Biochemist: The surface this antibody Fv covers on the Trm112p-like protein from Pirellulaceae is made up of the N-terminus, the short helix after it and a loop near the C-terminus.

The target is: MLDQKLISLLRCPIDGTPLKEADSSIIDRVNQAIAAGSLRDRHDQKISRPVDGGLANQSQTRIYPIREGIPSLVADEAIDL

The starting binder is: VH: QVQLVQSGAEVKKPGSSVKVSCKASGGSIRGYLISWVRQAPGQGLEWMGWIVPIYDLENYAQKFQGRVIITADESSNTAYMELNSLKSEDTAVYYCAKRRFFFKKKKEKEEPLYKPIWGQGTMVTVSS VL: DIVLTQTPLSLPVSLGDQASISCRSSQSLLDSYGNTDLHWYLQKPGQSPKLLIYKVSNRASGVPDRFSGSGSGTDFTLKISRVEAEDLGVYFCSQIGEGLEITFGAGTKLELK

Predicted structure:
Amino acid sequence: MLDQKLISLLRCPIDGTPLKEADSSIIDRVNQAIAAGSLRDRHDQKISRPVDGGLANQSQTRIYPIREGIPSLVADEAIDL
Amino acid sequence: QVQLVQSGAEVKKPGSSVKVSCKASGGSIRGYLISWVRQAPGQGLEWMGWIVPIYDLENYAQKFQGRVIITADESSNTAYMELNSLKSEDTAVYYCAKRRFFFKKKKEKEEPLYKPIWGQGTMVTVSS
Amino acid sequence: DIVLTQTPLSLPVSLGDQASISCRSSQSLLDSYGNTDLHWYLQKPGQSPKLLIYKVSNRASGVPDRFSGSGSGTDFTLKISRVEAEDLGVYFCSQIGEGLEITFGAGTKLELK
Repeated sequence: MLDQKLISLLRCPIDGTPLKEADSSIIDRVNQAIAAGSLRDRHDQKISRPVDGGLANQSQTRIYPIREGIPSLVADEAIDL
Repeated sequence: QVQLVQSGAEVKKPGSSVKVSCKASGGSIRGYLISWVRQAPGQGLEWMGWIVPIYDLENYAQKFQGRVIITADESSNTAYMELNSLKSEDTAVYYCAKRRFFFKKKKEKEEPLYKPIWGQGTMVTVSS
Repeated sequence: DIVLTQTPLSLPVSLGDQASISCRSSQSLLDSYGNTDLHWYLQKPGQSPKLLIYKVSNRASGVPDRFSGSGSGTDFTLKISRVEAEDLGVYFCSQIGEGLEITFGAGTKLELK
């Protein structure tokens, strides 16, 4: 998990909107999809590692996964909702 | 176990520039916020700016805006601070310091966010 | 910009004395998350600063309980209930702003009379 002040400085690399932590219910759905083998990143690569959380863009159309407390802010690693 | 090793002392003339390096060993700089802080002889601490290399995100103190450039090279695991247009009042020990900006676990205490690891310091002397 | 004003700048003491150091901010340090990022450090000669107290009143690991921090808004205090020789040095308050910018107080030198 990130420091709240640092989160306030982060922007979605695709649409430039502010990021905020995703709700646990969204994270549970993402992890269920990962366990079922049905989730792919934006490069069509299978996502096989569960996430500890995520940062959602303002429209909540993308989640940037958090693993070991650090979010990946790489556009190709975003999870479309 | 992670250490920060800074480049050696420098003597500079007014109007020139200095670039101080700060190399991390025992861990990557990607997961850290790296600050540059200076201390003139007999004076207090003065924050210059920071970089978060993983996000290529930086911020500078207003006093140094336009004169300082902070960068990081992840391949060499080294952060840099360049100070331009040097004056005698820039004579100081320059420190890099790194700290975490994240919690590994949800209930981890916040102390590591405020407890940086400091480099040994680099004396920069600006004189005619 | 936030200015931190420490008083006194020099604090002569005898061992065993109680010591009190003030840090006053030009603006409230209560942030939009309900936190106060006001911290205290001790710098001994030839050493880097060491964390004593974070977020006003939380002692860092390994810091003796003779150190305590208090305050809110703009006024903050570090107290040492019984000064020991290892406590001598320069004490700094520090704050972290909403953009993670850092401000230090000028320091208070705790020294023997």

Structural biologist: Every structure and every effect on binding here is computed, not measured. Binder residues carry HC or LC for heavy or light chain, and the rest are the target's. Numbering is sequential along each chain.

Biochemist: What comes of changing HC tyrosine 55 to phenylalanine and HC leucine 57 to glutamine?

Structural biologist: In CDR-H2, the tyrosine touches Leu10, Pro71 and Leu73 and hydrogen-bonds to Pro71's backbone, while the leucine covers Leu9. The pair is predicted to be harmful. The hydrogen bond and most Leu9 packing disappear, and either loss could be responsible.

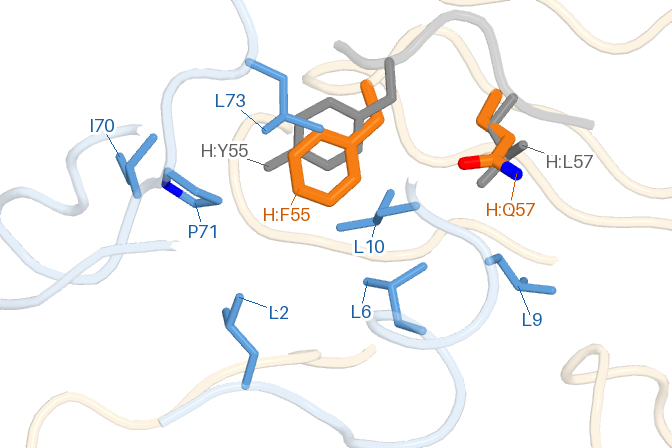
HC tyrosine 55 to phenylalanine and leucine 57 to glutamine near Leu9 and Pro71, with old side chains gray, new ones orange and target residues blue. Throughout, dashed lines are the polar contacts of just the one model drawn; the description keeps to bonds found in a majority of the models.

Biochemist: And HC phenylalanine 101 to serine, LC aspartate 37 to threonine and LC glycine 97 to aspartate?

Structural biologist: The CDR-H3 phenylalanine rests on Leu2 and Leu6, its backbone bonded to Asp3's. The CDR-L1 aspartate salt-bridges Lys5, which the glycine grazes. This mutant is expected to be a much weaker binder than the reference, our running best, currently the start. All three replacements make only glancing contact, so lost packing and charge pairing probably both matter.

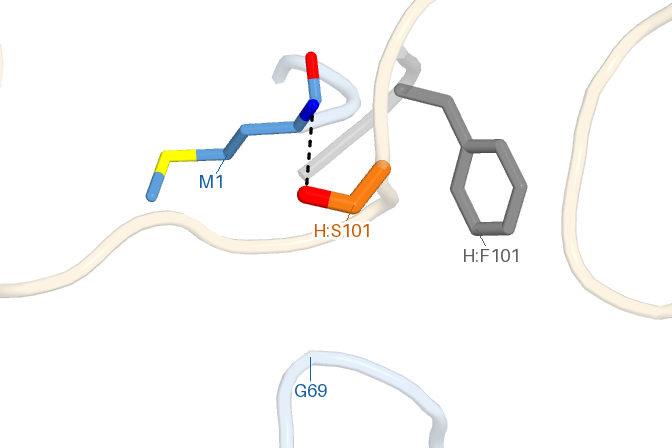
HC phenylalanine 101 to serine with Met1 and Gly69, the old binder overlaid on the new pose.

Biochemist: What about LC aspartate 37 to glycine with LC leucine 100 to methionine?

Structural biologist: The aspartate pairs with Lys5, and the CDR-L3 leucine spans Lys5, Leu6 and Leu9. The prediction is that this is harmful. Glycine offers no salt bridge and methionine misses Leu9, plausibly loosening the hold on the helix.

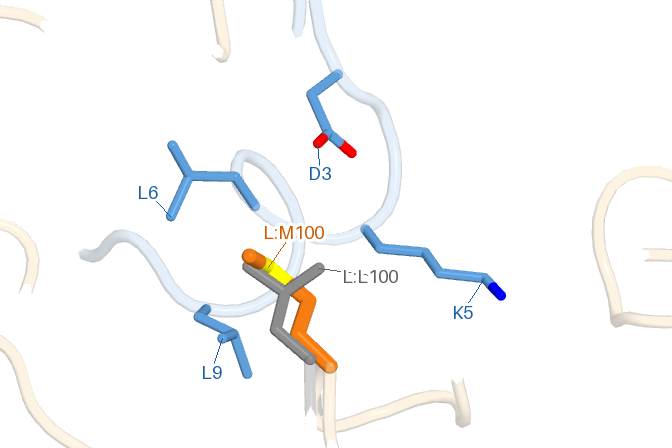
LC leucine 100 to methionine beside Lys5, Leu6 and Leu9.

Biochemist: HC glycine 31 to arginine with LC aspartate 37 to tyrosine?

Structural biologist: The CDR-H1 glycine skims Ile70, and the aspartate holds Lys5. A weaker binder is expected. Arginine meets Ile70, tyrosine lies against Lys5, and LC Glu98 supplies a substitute salt bridge. LC Ile96 loses its backbone bond to Lys5, however, suggesting a disturbed lysine site.

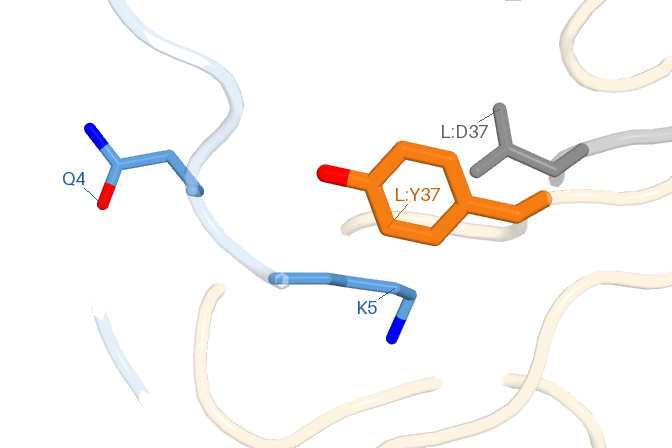
LC aspartate 37 to tyrosine beside Gln4 and Lys5.

Biochemist: How about HC phenylalanine 103 to tryptophan, LC tyrosine 33 to serine and LC aspartate 37 to glutamate?

Structural biologist: The phenylalanine contacts Met1, the tyrosine Gln4 and Lys5, and the aspartate Lys5. Together the changes are predicted to be harmless, without gain, so the reference stays. Tryptophan adds Leu2, perhaps offsetting serine's lost contacts, and glutamate preserves the salt bridge.

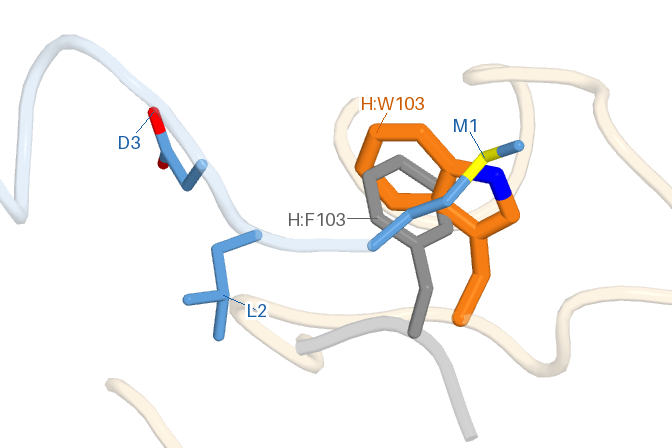
HC phenylalanine 103 to tryptophan beside Met1 and Leu2.

Biochemist: And HC phenylalanine 101 to tryptophan, LC tyrosine 33 to asparagine and LC leucine 100 to glutamate?

Structural biologist: Between them, the originals cover Leu2 and the helix's Gln4, Lys5, Leu6 and Leu9. This is predicted to be very harmful. Tryptophan reaches Pro71, but asparagine disengages and LC Asp31 releases Lys5. The glutamate sits near Asp3, where repulsion is likely.

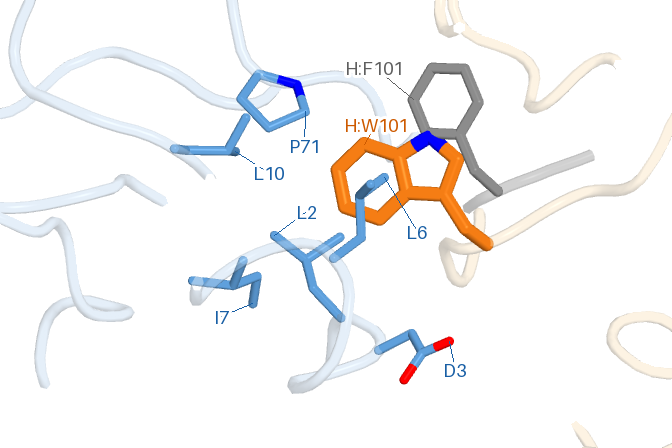
HC phenylalanine 101 to tryptophan among Leu2, Leu6 and Pro71.

Biochemist: What does LC leucine 100 to phenylalanine do alone?

Structural biologist: The leucine touches Lys5, Leu6 and Leu9. The mutant is expected to be a weaker binder. The ring gains Asp3 and HC Trp50 gains Leu6, apparently too little to repay this position's loss of Leu9.

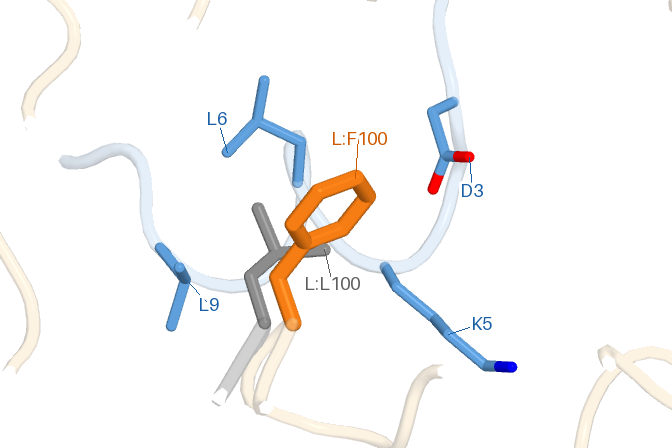
LC leucine 100 to phenylalanine with Asp3, Lys5, Leu6 and Leu9.

Biochemist: HC glycine 31 to asparagine with LC tyrosine 33 to phenylalanine?

Structural biologist: The glycine hardly reaches Ile70, and the tyrosine lies along Gln4 and Lys5. The pair is predicted to be helpful, and this mutant becomes the reference. Asparagine settles against Ile70 while phenylalanine keeps both helix contacts. The added packing may explain it, though neither change is isolated.

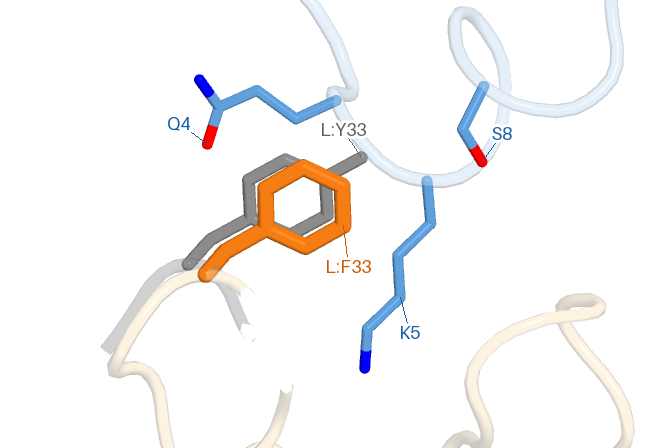
LC tyrosine 33 to phenylalanine beside Gln4, Lys5 and Ser8.

Biochemist: What about HC tyrosine 55 to tryptophan, HC phenylalanine 102 to tyrosine and HC phenylalanine 103 to lysine?

Structural biologist: In this reference, the first touches Leu10 and Leu73 and bonds to Pro71, the second meets Gly69, and the third Met1. A stronger binder is expected, and all three carry forward. Tryptophan keeps the hydrogen bond and adds packing with Leu2, Leu6 and Pro71, tyrosine adds Leu2 and Ile70, and lysine retains the backbone bond to Met1. Fuller hydrophobic coverage seems to outweigh a lost salt bridge and backbone bond to Asp3.

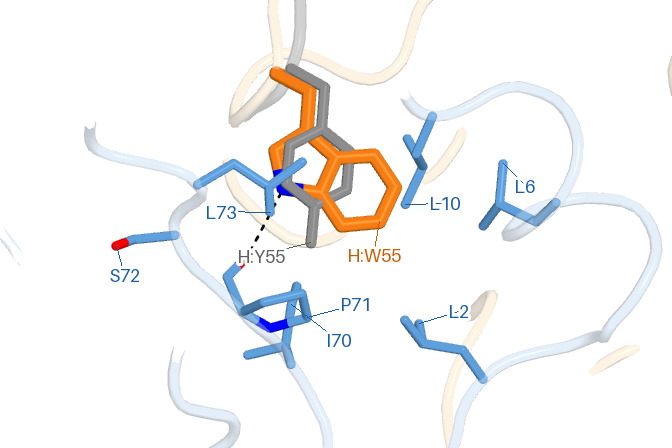
HC tyrosine 55 to tryptophan among Leu2, Leu6, Leu10, Pro71 and Leu73.

Biochemist: And HC lysine 104 to tyrosine?

Structural biologist: That CDR-H3 lysine leans on Glu68. The change is predicted to be harmful. Tyrosine still touches Glu68 and the Asp3 bonds return, but HC Ile54 leaves Ile70. That, or removing positive charge near a glutamate, may be the cost.

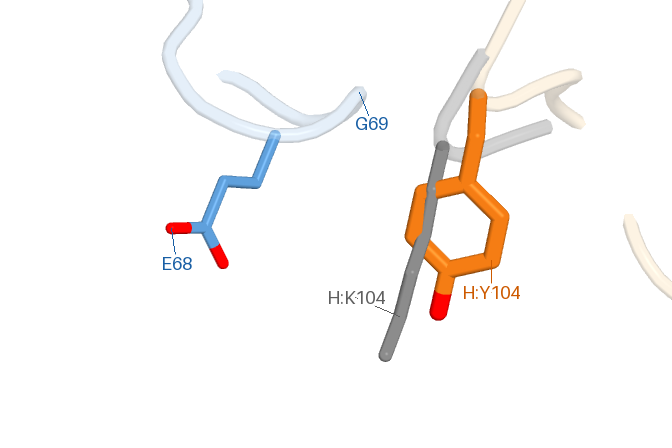
HC lysine 104 to tyrosine beside Glu68 and Gly69.

Biochemist: HC isoleucine 54 to glutamate, HC lysine 103 to histidine and LC phenylalanine 33 to glutamine?

Structural biologist: The isoleucine contacts Ile70, the lysine Met1, and the phenylalanine Gln4 and Lys5. This is expected to be a far weaker binder. Histidine adds Met1 packing, but glutamine loses Lys5. Glutamate puts charge against hydrophobic Ile70, a likely mismatch, and HC Asn31 and HC Phe101 both withdraw from that residue.

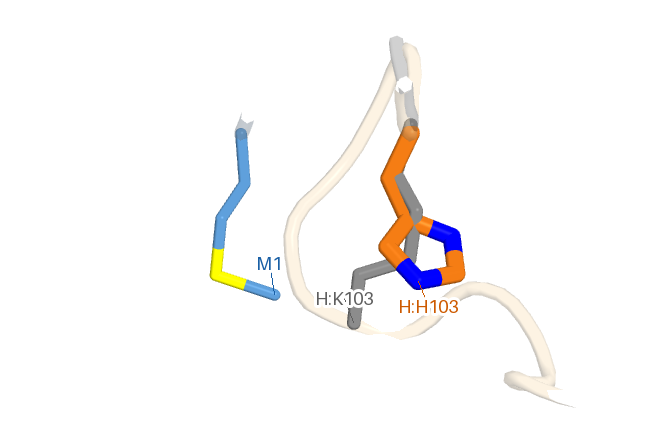
HC lysine 103 to histidine beside Met1.

Biochemist: How about HC tyrosine 102 to methionine with LC isoleucine 96 to valine?

Structural biologist: The tyrosine bridges Leu2, Gly69 and Ile70, and the isoleucine's backbone bonds to Lys5. The combination is predicted to be very harmful. Valine keeps that bond, but methionine trades Ile70 for Ile66 and Pro71. Other Ile70 contacts and HC Trp55's hydrogen bond also vanish, so the ring may help organize this patch.

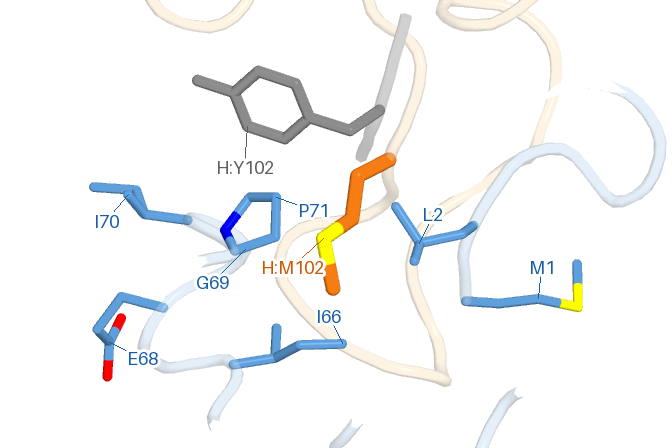
HC tyrosine 102 to methionine near Leu2, Ile66, Gly69 and Ile70.

Biochemist: LC aspartate 31 to glycine?

Structural biologist: This CDR-L1 aspartate also salt-bridges Lys5. Removing it is predicted to be harmless, and the reference is unchanged. Glycine makes no lasting contact, so the bridge looks dispensable, perhaps because LC Asp37 remains.

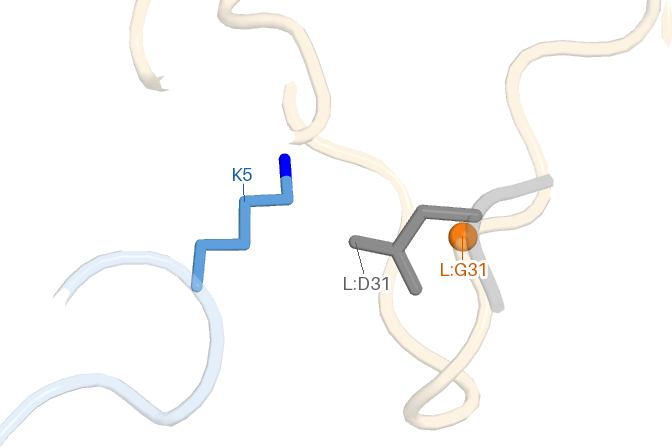
LC aspartate 31 to glycine beside Lys5.

Biochemist: And HC tyrosine 102 to arginine, LC aspartate 31 to proline and LC isoleucine 96 to leucine?

Structural biologist: The tyrosine covers Leu2, Gly69 and Ile70, and the others engage Lys5. A much weaker binder is expected. Arginine and leucine keep those contacts, while proline loses Lys5. Contacts explain little here, though charge on a hydrophobic patch or a proline-strained loop might contribute.

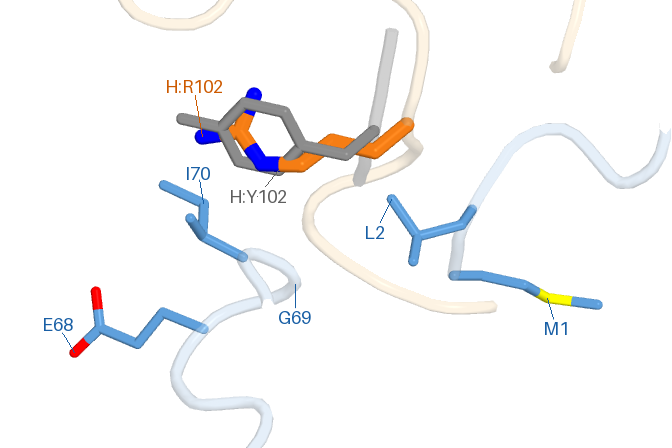
HC tyrosine 102 to arginine near Leu2, Gly69 and Ile70.

Biochemist: What of HC phenylalanine 101 to tyrosine, HC tyrosine 102 to methionine and LC glycine 99 to isoleucine?

Structural biologist: Both rings touch Leu2 and Ile70, and the glycine brushes Leu9. These changes are predicted to be very harmful. Isoleucine gains Leu9, but both HC positions abandon Ile70, and HC Trp55 loses Leu2 and Leu6. The hydrophobic center probably fits less well.

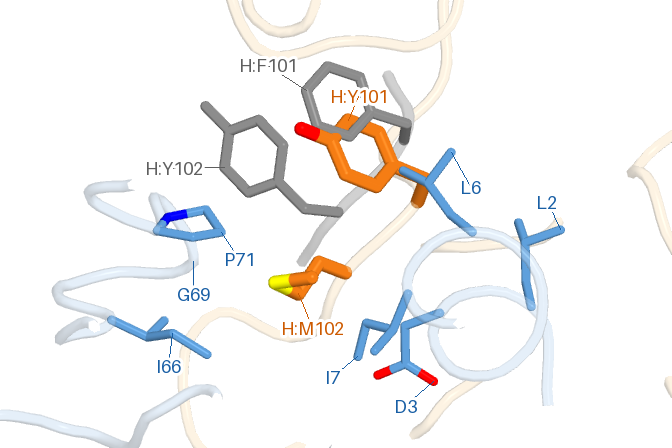
HC phenylalanine 101 to tyrosine and tyrosine 102 to methionine near Leu2, Leu6 and Gly69.

Biochemist: What does LC leucine 100 to phenylalanine do in the present reference?

Structural biologist: Here the leucine touches only Lys5 and Leu6. The change is now predicted to be helpful, and it is kept. Again the ring adds Asp3 and HC Trp50 gains Leu6. HC Ile54 also reaches Ser72, though LC Ile96 loses its Lys5 bond. The reversal may arise because this position no longer has a Leu9 contact to forfeit.

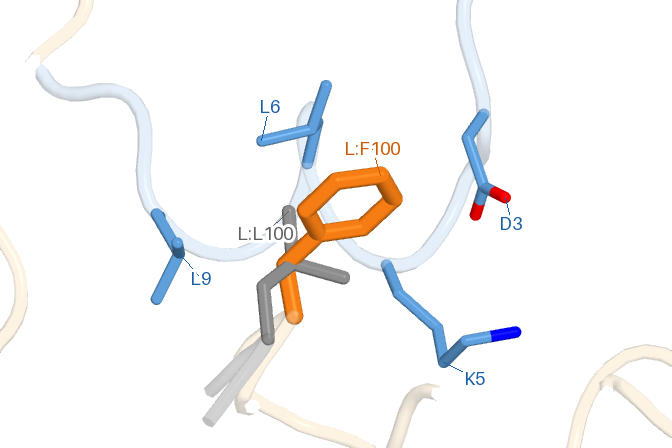
LC leucine 100 to phenylalanine beside Asp3, Lys5, Leu6 and Leu9.

Biochemist: HC lysine 103 to serine?

Structural biologist: The lysine now rests against Met1 as well as bonding to its backbone. The mutant is expected to be a weaker binder. Serine keeps only the bond, presumably being too short to pack.

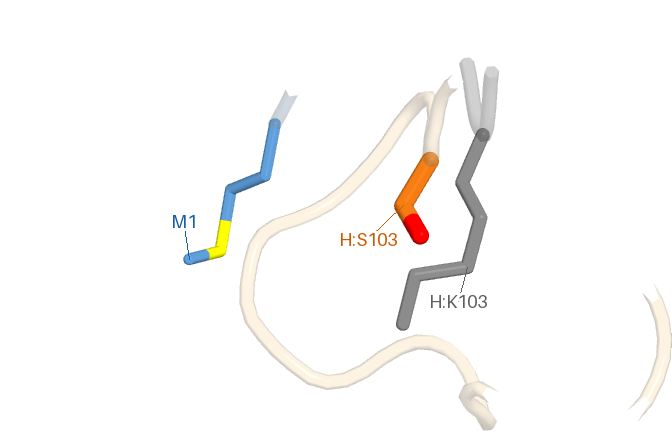
HC lysine 103 to serine beside Met1.

Biochemist: And HC leucine 57 to isoleucine with LC phenylalanine 33 to leucine?

Structural biologist: The first covers Leu9, the second Gln4 and Lys5. The pair is predicted to be harmless but is not adopted. Their packing with Leu9 and Lys5 fades, possibly balanced by HC Trp55 reaching Ile70.

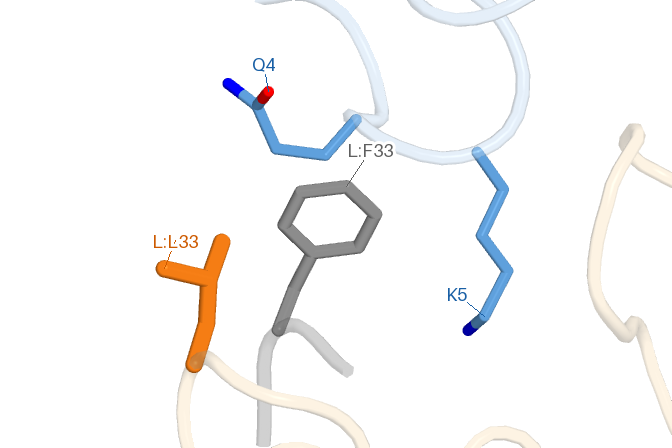
LC phenylalanine 33 to leucine beside Gln4 and Lys5.

Biochemist: Which design comes out best overall?

Structural biologist: The one carrying HC Asn31, HC Trp55, HC Tyr102, HC Lys103, LC Phe33 and LC Phe100. It is expected to be a much stronger binder than the start, and its interface is confidently predicted.

Its sequence is: VH: QVQLVQSGAEVKKPGSSVKVSCKASGGSIRNYLISWVRQAPGQGLEWMGWIVPIWDLENYAQKFQGRVIITADESSNTAYMELNSLKSEDTAVYYCAKRRFYKKKKKEKEEPLYKPIWGQGTMVTVSS VL: DIVLTQTPLSLPVSLGDQASISCRSSQSLLDSFGNTDLHWYLQKPGQSPKLLIYKVSNRASGVPDRFSGSGSGTDFTLKISRVEAEDLGVYFCSQIGEGFEITFGAGTKLELK

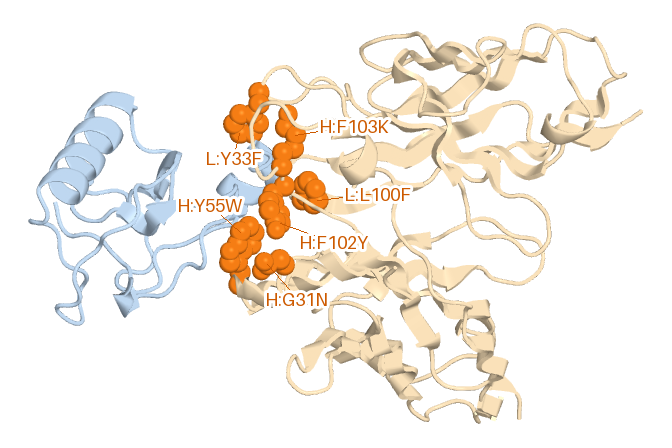
The final complex, with the target pale blue, the binder pale orange and side chains differing from the start as orange spheres.

Biochemist: So what does this target want from a binder?

Structural biologist: The predictions favor aromatic coverage of the patch formed by Leu2, Leu6, Leu10, Ile70, Pro71 and Leu73. HC Trp55, HC Phe101 and HC Tyr102 provide it, with the tryptophan also hydrogen-bonding to Pro71 and HC Asn31 and HC Ile54 flanking Ile70. They also favor an acidic side chain at LC 37 for Lys5, a sizeable one at HC 103 for Met1, and lysine over tyrosine at HC 104 near Glu68. Phenylalanine at LC 100 is favored only in the remodelled background, while LC 31 and LC 33 tolerate some smaller residues.

Much of this comes from combined changes, so individual blame is uncertain. Still, the predictions argue against removing the rings at HC 101 and HC 102, putting charge against Ile70, placing an acid at LC 100 near Asp3, or giving up the salt bridge from LC 37.